The starting design is an 88-residue minibinder that lays one strand alongside a strand of its target, with helices gathered around the pair. The target is the FAD-binding PCMH-type domain of UDP-N-acetylenolpyruvoylglucosamine reductase from Anaplasma marginale.

Target sequence: VGGVAEVVFKPSSVEDLAAFVRDTNLPISVVGVASNLIVRDGIVKGVVVKLGREFSYINCNGNIITAGCATLLSNLAVAAQESGISGLEFFVGIPGTVGGAIEMNAGAYGGDVASVLRSVRAVNEHGEICTLSNDDMRYSYREHGLVGKWIFVDATFVGACG

Starting binder sequence: SASMDEIIDAIIAILAKTSTKKVYVIFYDDPDPARGREYRREFRRRLRRRLDAEIEAGRIPRDVEVEFVDAADLSAWLRRNGRRRRRR

Modelled complex:
Amino acid sequence: VGGVAEVVFKPSSVEDLAAFVRDTNLPISVVGVASNLIVRDGIVKGVVVKLGREFSYINCNGNIITAGCATLLSNLAVAAQESGISGLEFFVGIPGTVGGAIEMNAGAYGGDVASVLRSVRAVNEHGEICTLSNDDMRYSYREHGLVGKWIFVDATFVGACG
Amino acid sequence: SASMDEIIDAIIAILAKTSTKKVYVIFYDDPDPARGREYRREFRRRLRRRLDAEIEAGRIPRDVEVEFVDAADLSAWLRRNGRRRRRR
Repeated sequence: VGGVAEVVFKPSSVEDLAAFVRDTNLPISVVGVASNLIVRDGIVKGVVVKLGREFSYINCNGNIITAGCATLLSNLAVAAQESGISGLEFFVGIPGTVGGAIEMNAGAYGGDVASVLRSVRAVNEHGEICTLSNDDMRYSYREHGLVGKWIFVDATFVGACG
Repeated sequence: SASMDEIIDAIIAILAKTSTKKVYVIFYDDPDPARGREYRREFRRRLRRRLDAEIEAGRIPRDVEVEFVDAADLSAWLRRNGRRRRRR
């Protein structure tokens, strides 16, 4: 039988994502709000996980800001400014989502994710929901050093007041 | 690469083991159109059989939905279901 198909899964929560990851042996590709689906030449890789609106949120508490990985970096920067949180302005110049920034230790204007990240919530390849510290990410220039496959779901950043 | 049955297994797992009620299936073009049509027909037949069995057994709720999307329509589908529907 010829032909190819992919399934697109839009989890409603990190718990649903984790439950699916525990059950599947198929390769998983993750796409964000920007929809980075890749058209492949006839070969199905498995499951595409699309992190949608349920993963596009921003919560501020003092100088701490938590954002879902589907959140646009420009929206994060604006929300931080409106909340009086400094140190996150460099995100305004970076296209894409929080998830993409976490993947690449994104930076601009002398700042980067490593300089402001407190922690990341993520699902590991065994379907466990983990909180990874800044140190756990093992950041270097434009990359992280995590071993294994990870799906990032939200991130917590620390700025300064004023 | 994933076989037809492996993809169907994933659909069943998503619908049975998560709170998700809807999944999407993207069909990519086959260089041989007749083979592509046969693949889609067989895929739908196997999926319906598996889904009906799981619903009968009570493992999947009756109100689930599978939406099929042709890869040729993918750009338009993404605009209706992606960030281009946002206020930006």

Binder residues Tyr24, Ile26 and Tyr28 form backbone hydrogen bonds with target Val8, Glu6 and Val4. The binder's first helix covers target Val7, Phe9 and Phe20, its second lies over the target's first few residues, and its third reaches target Leu37. Every structure and outcome here comes from a prediction model, and no binding was measured. Each trial alters the parent, the best design so far, and residues belong to the binder unless I assign them to the target.

We begin with A2R, I14L and V25Y. Ile14 rests against target Phe9 and Phe20, while Ala2 and Val25 only graze the target. The combination is predicted to be very damaging. The model cannot place this binder reliably, so there are no new contacts to read. Reshaping the side chain beside two aromatic rings may spoil the fit, but any of the substitutions could be responsible.

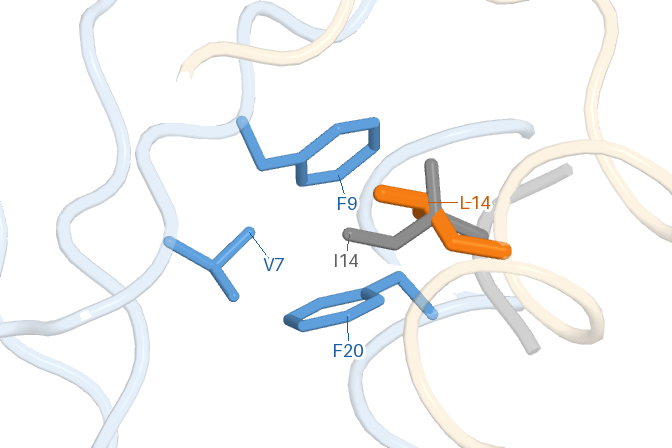
I14L is shown near target Val7, Phe9 and Phe20, with the old side chain gray, the new one orange and target residues blue. The close-ups each come from a single predicted structure, whose polar contacts are dashed; the text follows the consensus of the predictions, so the two can differ.

Trial 2 combines A10F, F27Y and R88S. Ala10 touches target Phe20, Phe27 touches target Ala5, and Arg88 has no lasting partner. This variant comes out far behind in the prediction. Phe10 meets target Leu26 and Val47 instead, the binder shifts, and Glu6, Arg35 and Phe43 lose contacts. The ring probably needs more room than this site offers.

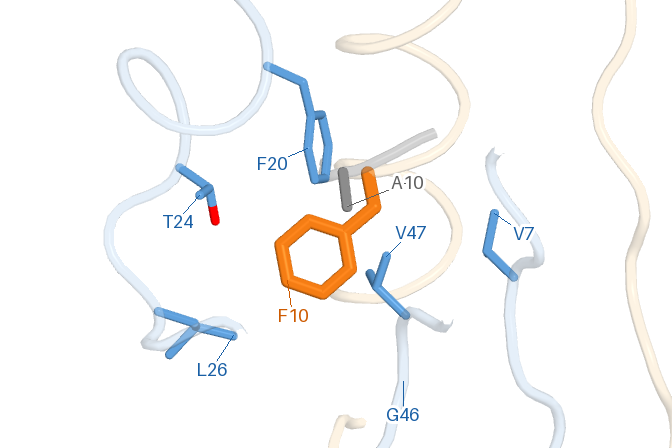
A10F is shown with target Val7, Phe20, Leu26 and Val47.

Next come A2L and Y39V. Ala2 skims target Leu26 and Val44, and Tyr39 spreads across target Val1 through Ala5. The pair is predicted to be strongly harmful. Leu2 gains target Leu26 and Gly46, but Val39 holds nothing steadily, and several first-helix contacts disappear. Valine seems too short to cover the stretch that tyrosine does.

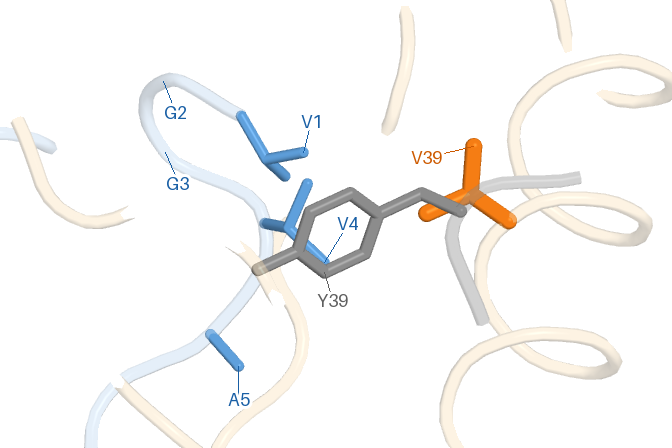
Y39V is shown beside target Val1 through Ala5.

Trial 4 joins I14L, at target Phe9 and Phe20, with V25I and R83F, whose original residues brush target Ala5 and Glu6, and target Ala34, respectively. It falls far behind in the prediction, with no dependable placement. I14L is common to both unplaceable variants so far, which makes it a suspect without isolating it.

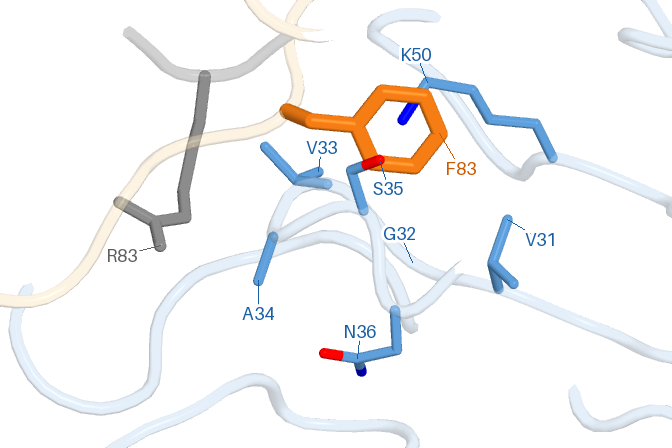
R83F, laid onto the parent's pose, is shown near target Val33, Ala34 and Lys50.

Now consider Y24W and G82D. Tyr24 pairs with the backbone of target Val8 and leans on that residue and target Lys10; Gly82 has no regular contact. The pair is predicted to be advantageous and becomes the parent. Trp24 keeps the same partners, while Asp82 touches target Val33 and forms a salt bridge with target Lys50. A broader ring and a new charge pair could both contribute.

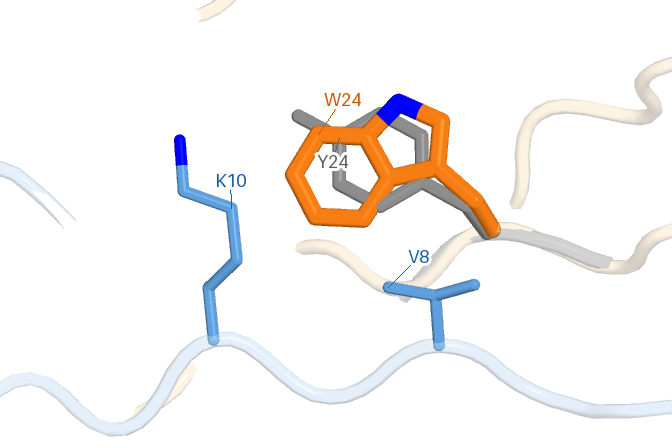
Y24W is shown with target Val8 and Lys10.

Trial 6 brings T18R, V25Y and F27L. Thr18 contacts target Asp16, Val25 lies at the margin of target Ala5 and Glu6, and Phe27 meets target Ala5. These are predicted to be tolerated, without gain, so the parent stays. Leu27 keeps its partner, Tyr25 remains marginal, and Arg18 finds no stable contact. A nearby opposite charge evidently does not guarantee a salt bridge.

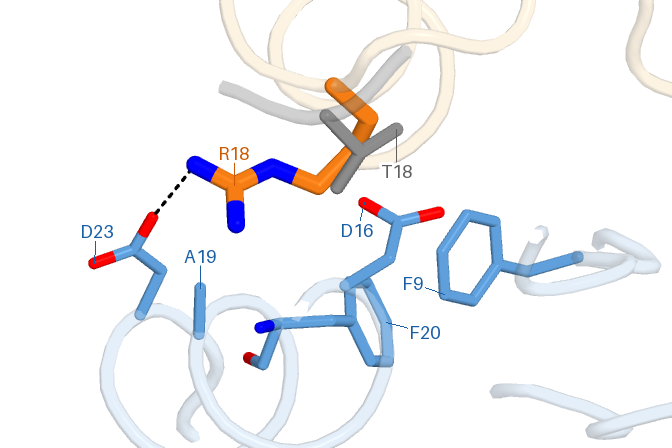
T18R is shown near target Asp16, Phe20 and Asp23.

In trial 7 we have W24F, F27M and D29Y. Trp24 covers target Val8 and Lys10, Phe27 sits on target Ala5, and Asp29 is unengaged. The variant comes out behind in the prediction. Phe24 retains its partners, Met27 only brushes the target, Tyr29 adds nothing, and Val23 loses target Val7. Looser packing along the strand is a plausible cause.

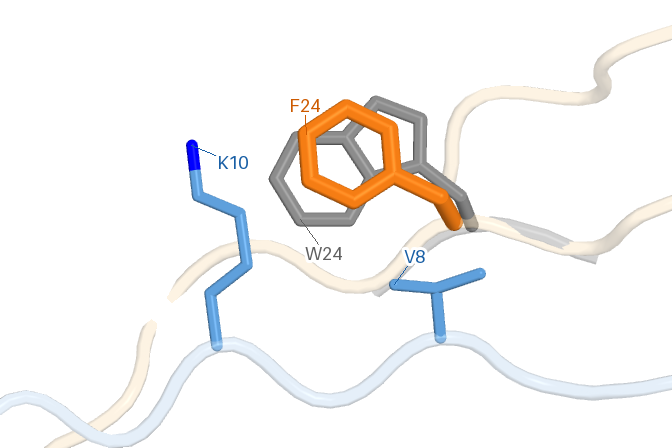
W24F is shown against target Val8 and Lys10.

Trial 8 tests A10G, V25A and P31K. In this parent, Ala10 lightly touches target Val7, Phe20, Leu26 and Val47, Val25 remains peripheral, and Pro31 makes no lasting contact. The set is predicted to be severely damaging. Gly10 only grazes target Leu26, and Glu6, Val23 and Tyr39 each lose a contact. Glycine may weaken the helix, and trimming two side chains may leave gaps.

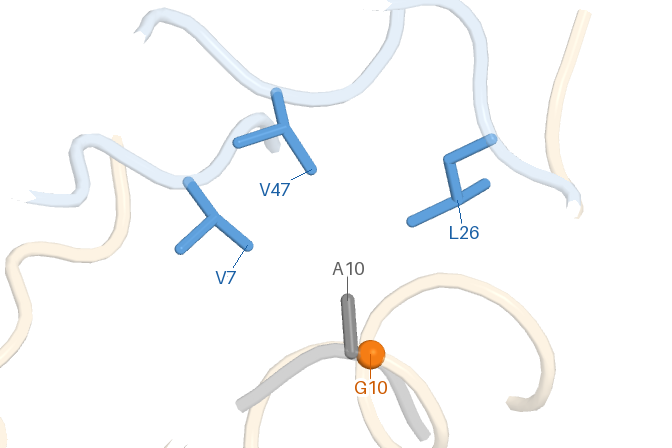
A10G is shown among target Val7, Leu26 and Val47.

We turn to S19T, D30G and L78E. Ser19 hydrogen-bonds to target Ser12 and Asp16, Asp30 touches target Gly2 and bonds to the backbone of target Gly3, and Leu78 lies against target Asn36 and Leu37. The trio is predicted to be helpful, and we carry it forward. Thr19 keeps the hydrogen bonds and adds packing against target Asp16. Glu78 keeps leucine's partners and adds a hydrogen bond to the backbone of target Leu37. These gains may outweigh the contacts that Gly30 gives up.

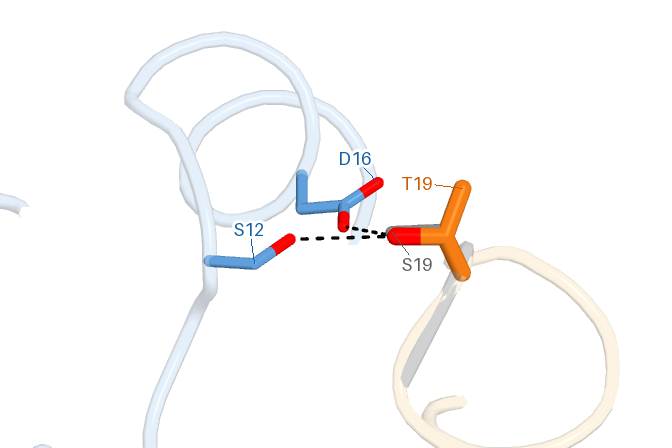
S19T is shown with target Ser12 and Asp16.

Trial 10 makes K21R, R35A and R84E. Of the original residues, only Arg35 has a steady partner, target Gly2. The changes are predicted to be harmless but no improvement, and are not kept. Ala35 largely withdraws while Tyr39 picks up target Gly2, perhaps compensating. Arg21 and Glu84 stay unengaged.

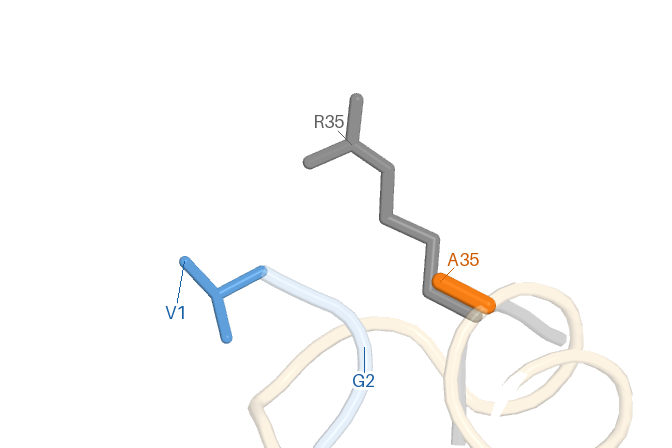
R35A is shown near target Val1 and Gly2.

Then come S1G, Y39E and E78D. Ser1 skims the target around Lys45, Tyr39 covers target Gly3 through Ala5, and Glu78 holds target Asn36 and Leu37. Together they are predicted to be harmful. Glu39 moves to target Gly2 and Gly3, abandoning target Val4 and Ala5. The shorter Asp78 trades its contacts for a salt bridge with target Lys50, which apparently cannot repay the lost packing.

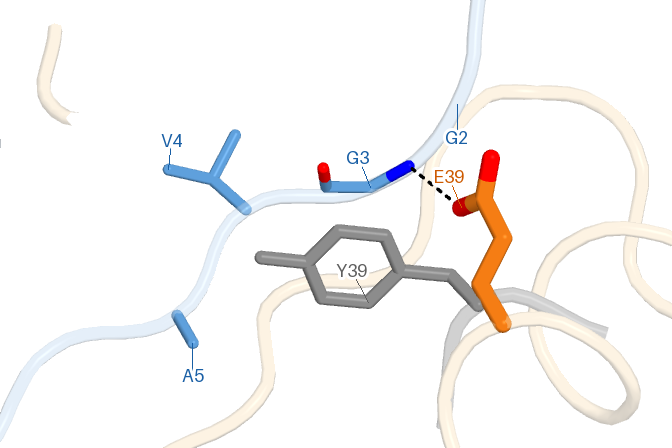
Y39E is shown beside target Gly2 through Ala5.

Trial 12 pairs R35A, next to target Gly2, with L74I, where leucine touches target Leu37 and Ile38. The pair is predicted to be tolerated, level with the parent, which we retain. Ile74 keeps both partners and Ala35 again recedes. The arginine looks dispensable, and either branched hydrocarbon seems to suit position 74.

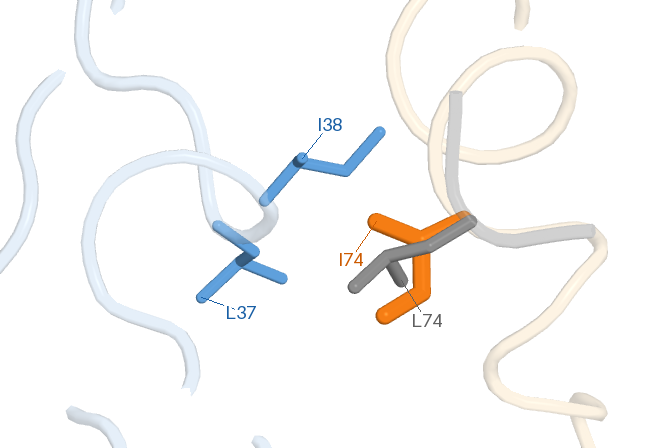
L74I is shown with target Leu37 and Ile38.

Trial 13 introduces T20V and G36S. Thr20 rests on target Phe9, and Gly36 shares a backbone hydrogen bond with target Gly2. The prediction is essentially unchanged, as is the parent. Val20 preserves the aromatic contact, and Ser36 still bonds to the backbone of target Gly2. Threonine's shape probably matters more here than its hydroxyl.

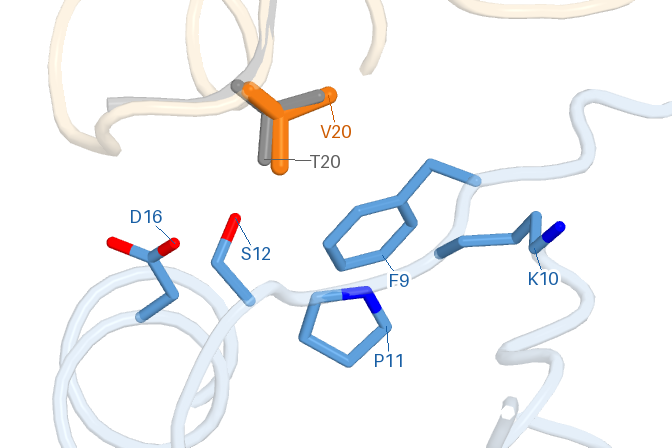
T20V is shown near target Phe9 and Lys10.

Next are I7W, T18R and F27E. Ile7 nestles among target Ala5, Glu6, Val7 and Gly46, Thr18 touches target Asp16, and Phe27 touches target Ala5. This set is predicted to be highly damaging, and no trustworthy complex emerges. Since T18R was tolerated earlier, crowding by tryptophan or a charge at a nonpolar contact seems the likelier cause.

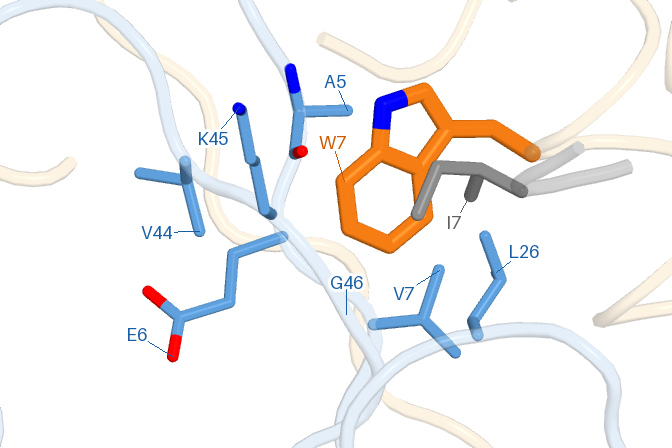
I7W is shown with target Ala5, Glu6, Val7 and Gly46.

Trial 15 combines E6F, A10V and E78T. Glu6 touches target Leu26, Ala10 meets target Phe20, and Glu78 bonds to the backbone of target Leu37. The variant comes out well behind in the prediction, by a large margin. Phe6 keeps its partner and Val10 adds target Val47, but Ala2, Ile7 and Ile14 lose contacts, and Thr78 lacks the hydrogen bond. Extra bulk may be dislodging the first helix.

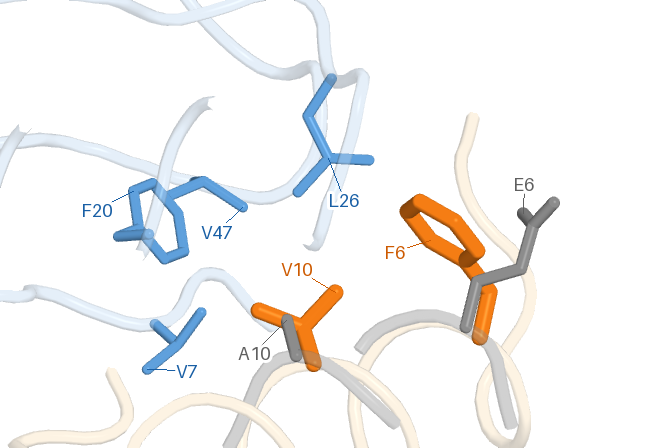
A10V and E6F are shown with target Val7, Phe20, Leu26 and Val47.

Trial 16 makes A13I, R85D and R88A, all at positions without a steady target contact. It comes out ahead in the prediction and becomes the parent. Ile13 reaches target Phe20 and Asp23, Asp85 forms a salt bridge with target Lys10, and Ala88 touches target Arg53. Asp82 also regains its bridge to target Lys50. Wider hydrophobic coverage and less positive charge facing a basic surface could both help.

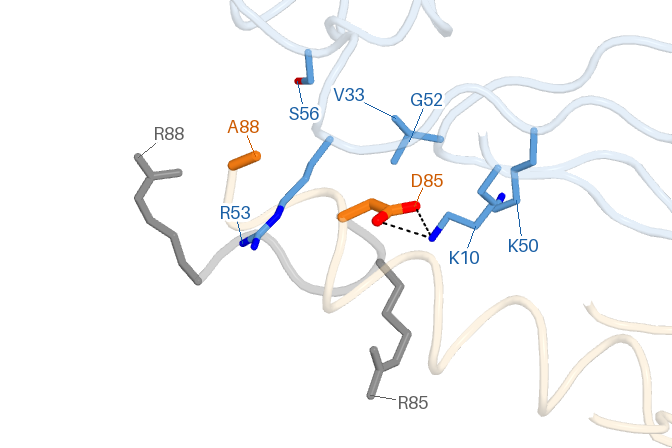
R85D and R88A are shown near target Lys10, Lys50 and Arg53, with the old binder laid onto the new pose.

Trial 17 tests T20R and W24D. Thr20 lies on target Phe9, and Trp24 on target Val8 and Lys10. The pair is predicted to be damaging and is set aside. Asp24 keeps the backbone pairing but loses the side-chain packing, while Arg20 brings positive charge close to target Lys10. Lost coverage and repulsion are both plausible explanations.

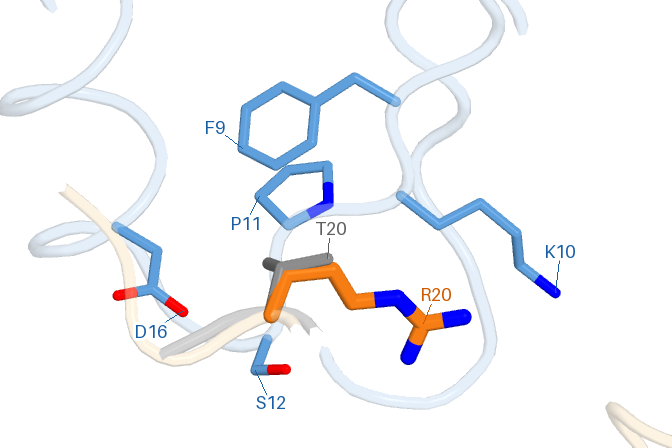
T20R is shown with target Phe9 and Lys10.

The best design overall is that of trial 16, carrying A13I, S19T, Y24W, D30G, L78E, G82D, R85D and R88A. It comes out far ahead of the start in the prediction, with a confidently modelled interface.

Final binder sequence: SASMDEIIDAIIIILAKTTTKKVWVIFYDGPDPARGREYRREFRRRLRRRLDAEIEAGRIPRDVEVEFVDAADLSAWERRNDRRDRRA

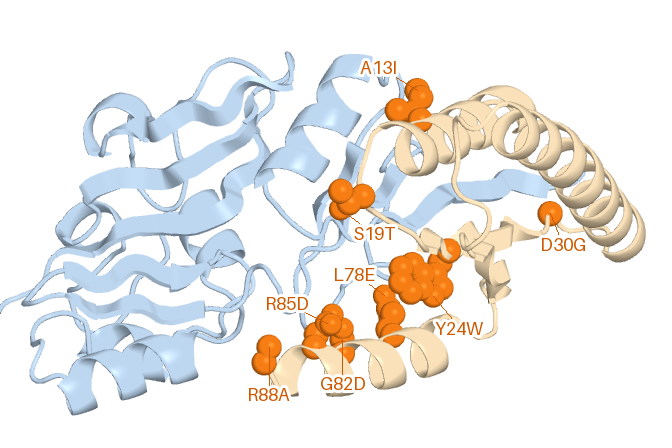
The final complex is shown with the target pale blue, the binder pale orange and side chains that differ from the start as orange spheres.

So what does this target want? Since the substitutions came in groups, the lessons for single positions are inferences. The predictions favor a strand paired with target Val4, Glu6 and Val8, with a large aromatic at binder position 24, a hydrophobic residue at 27 and tyrosine at 39. Over target Val7, Phe9 and Phe20, they favor isoleucines at 7, 11, 13 and 14 around a small alanine at 10.

At the edges, they favor threonine at 19 for target Ser12 and Asp16, lysine at 17 for target Asp23, glutamate at 78 for the backbone of target Leu37, and aspartates at 82 and 85 for target Lys50 and Lys10. They argue against bulk at 7 or 10, glycine at 10, leucine at 14, loss of the ring at 24 or 39, and positive charge beside target Lys10.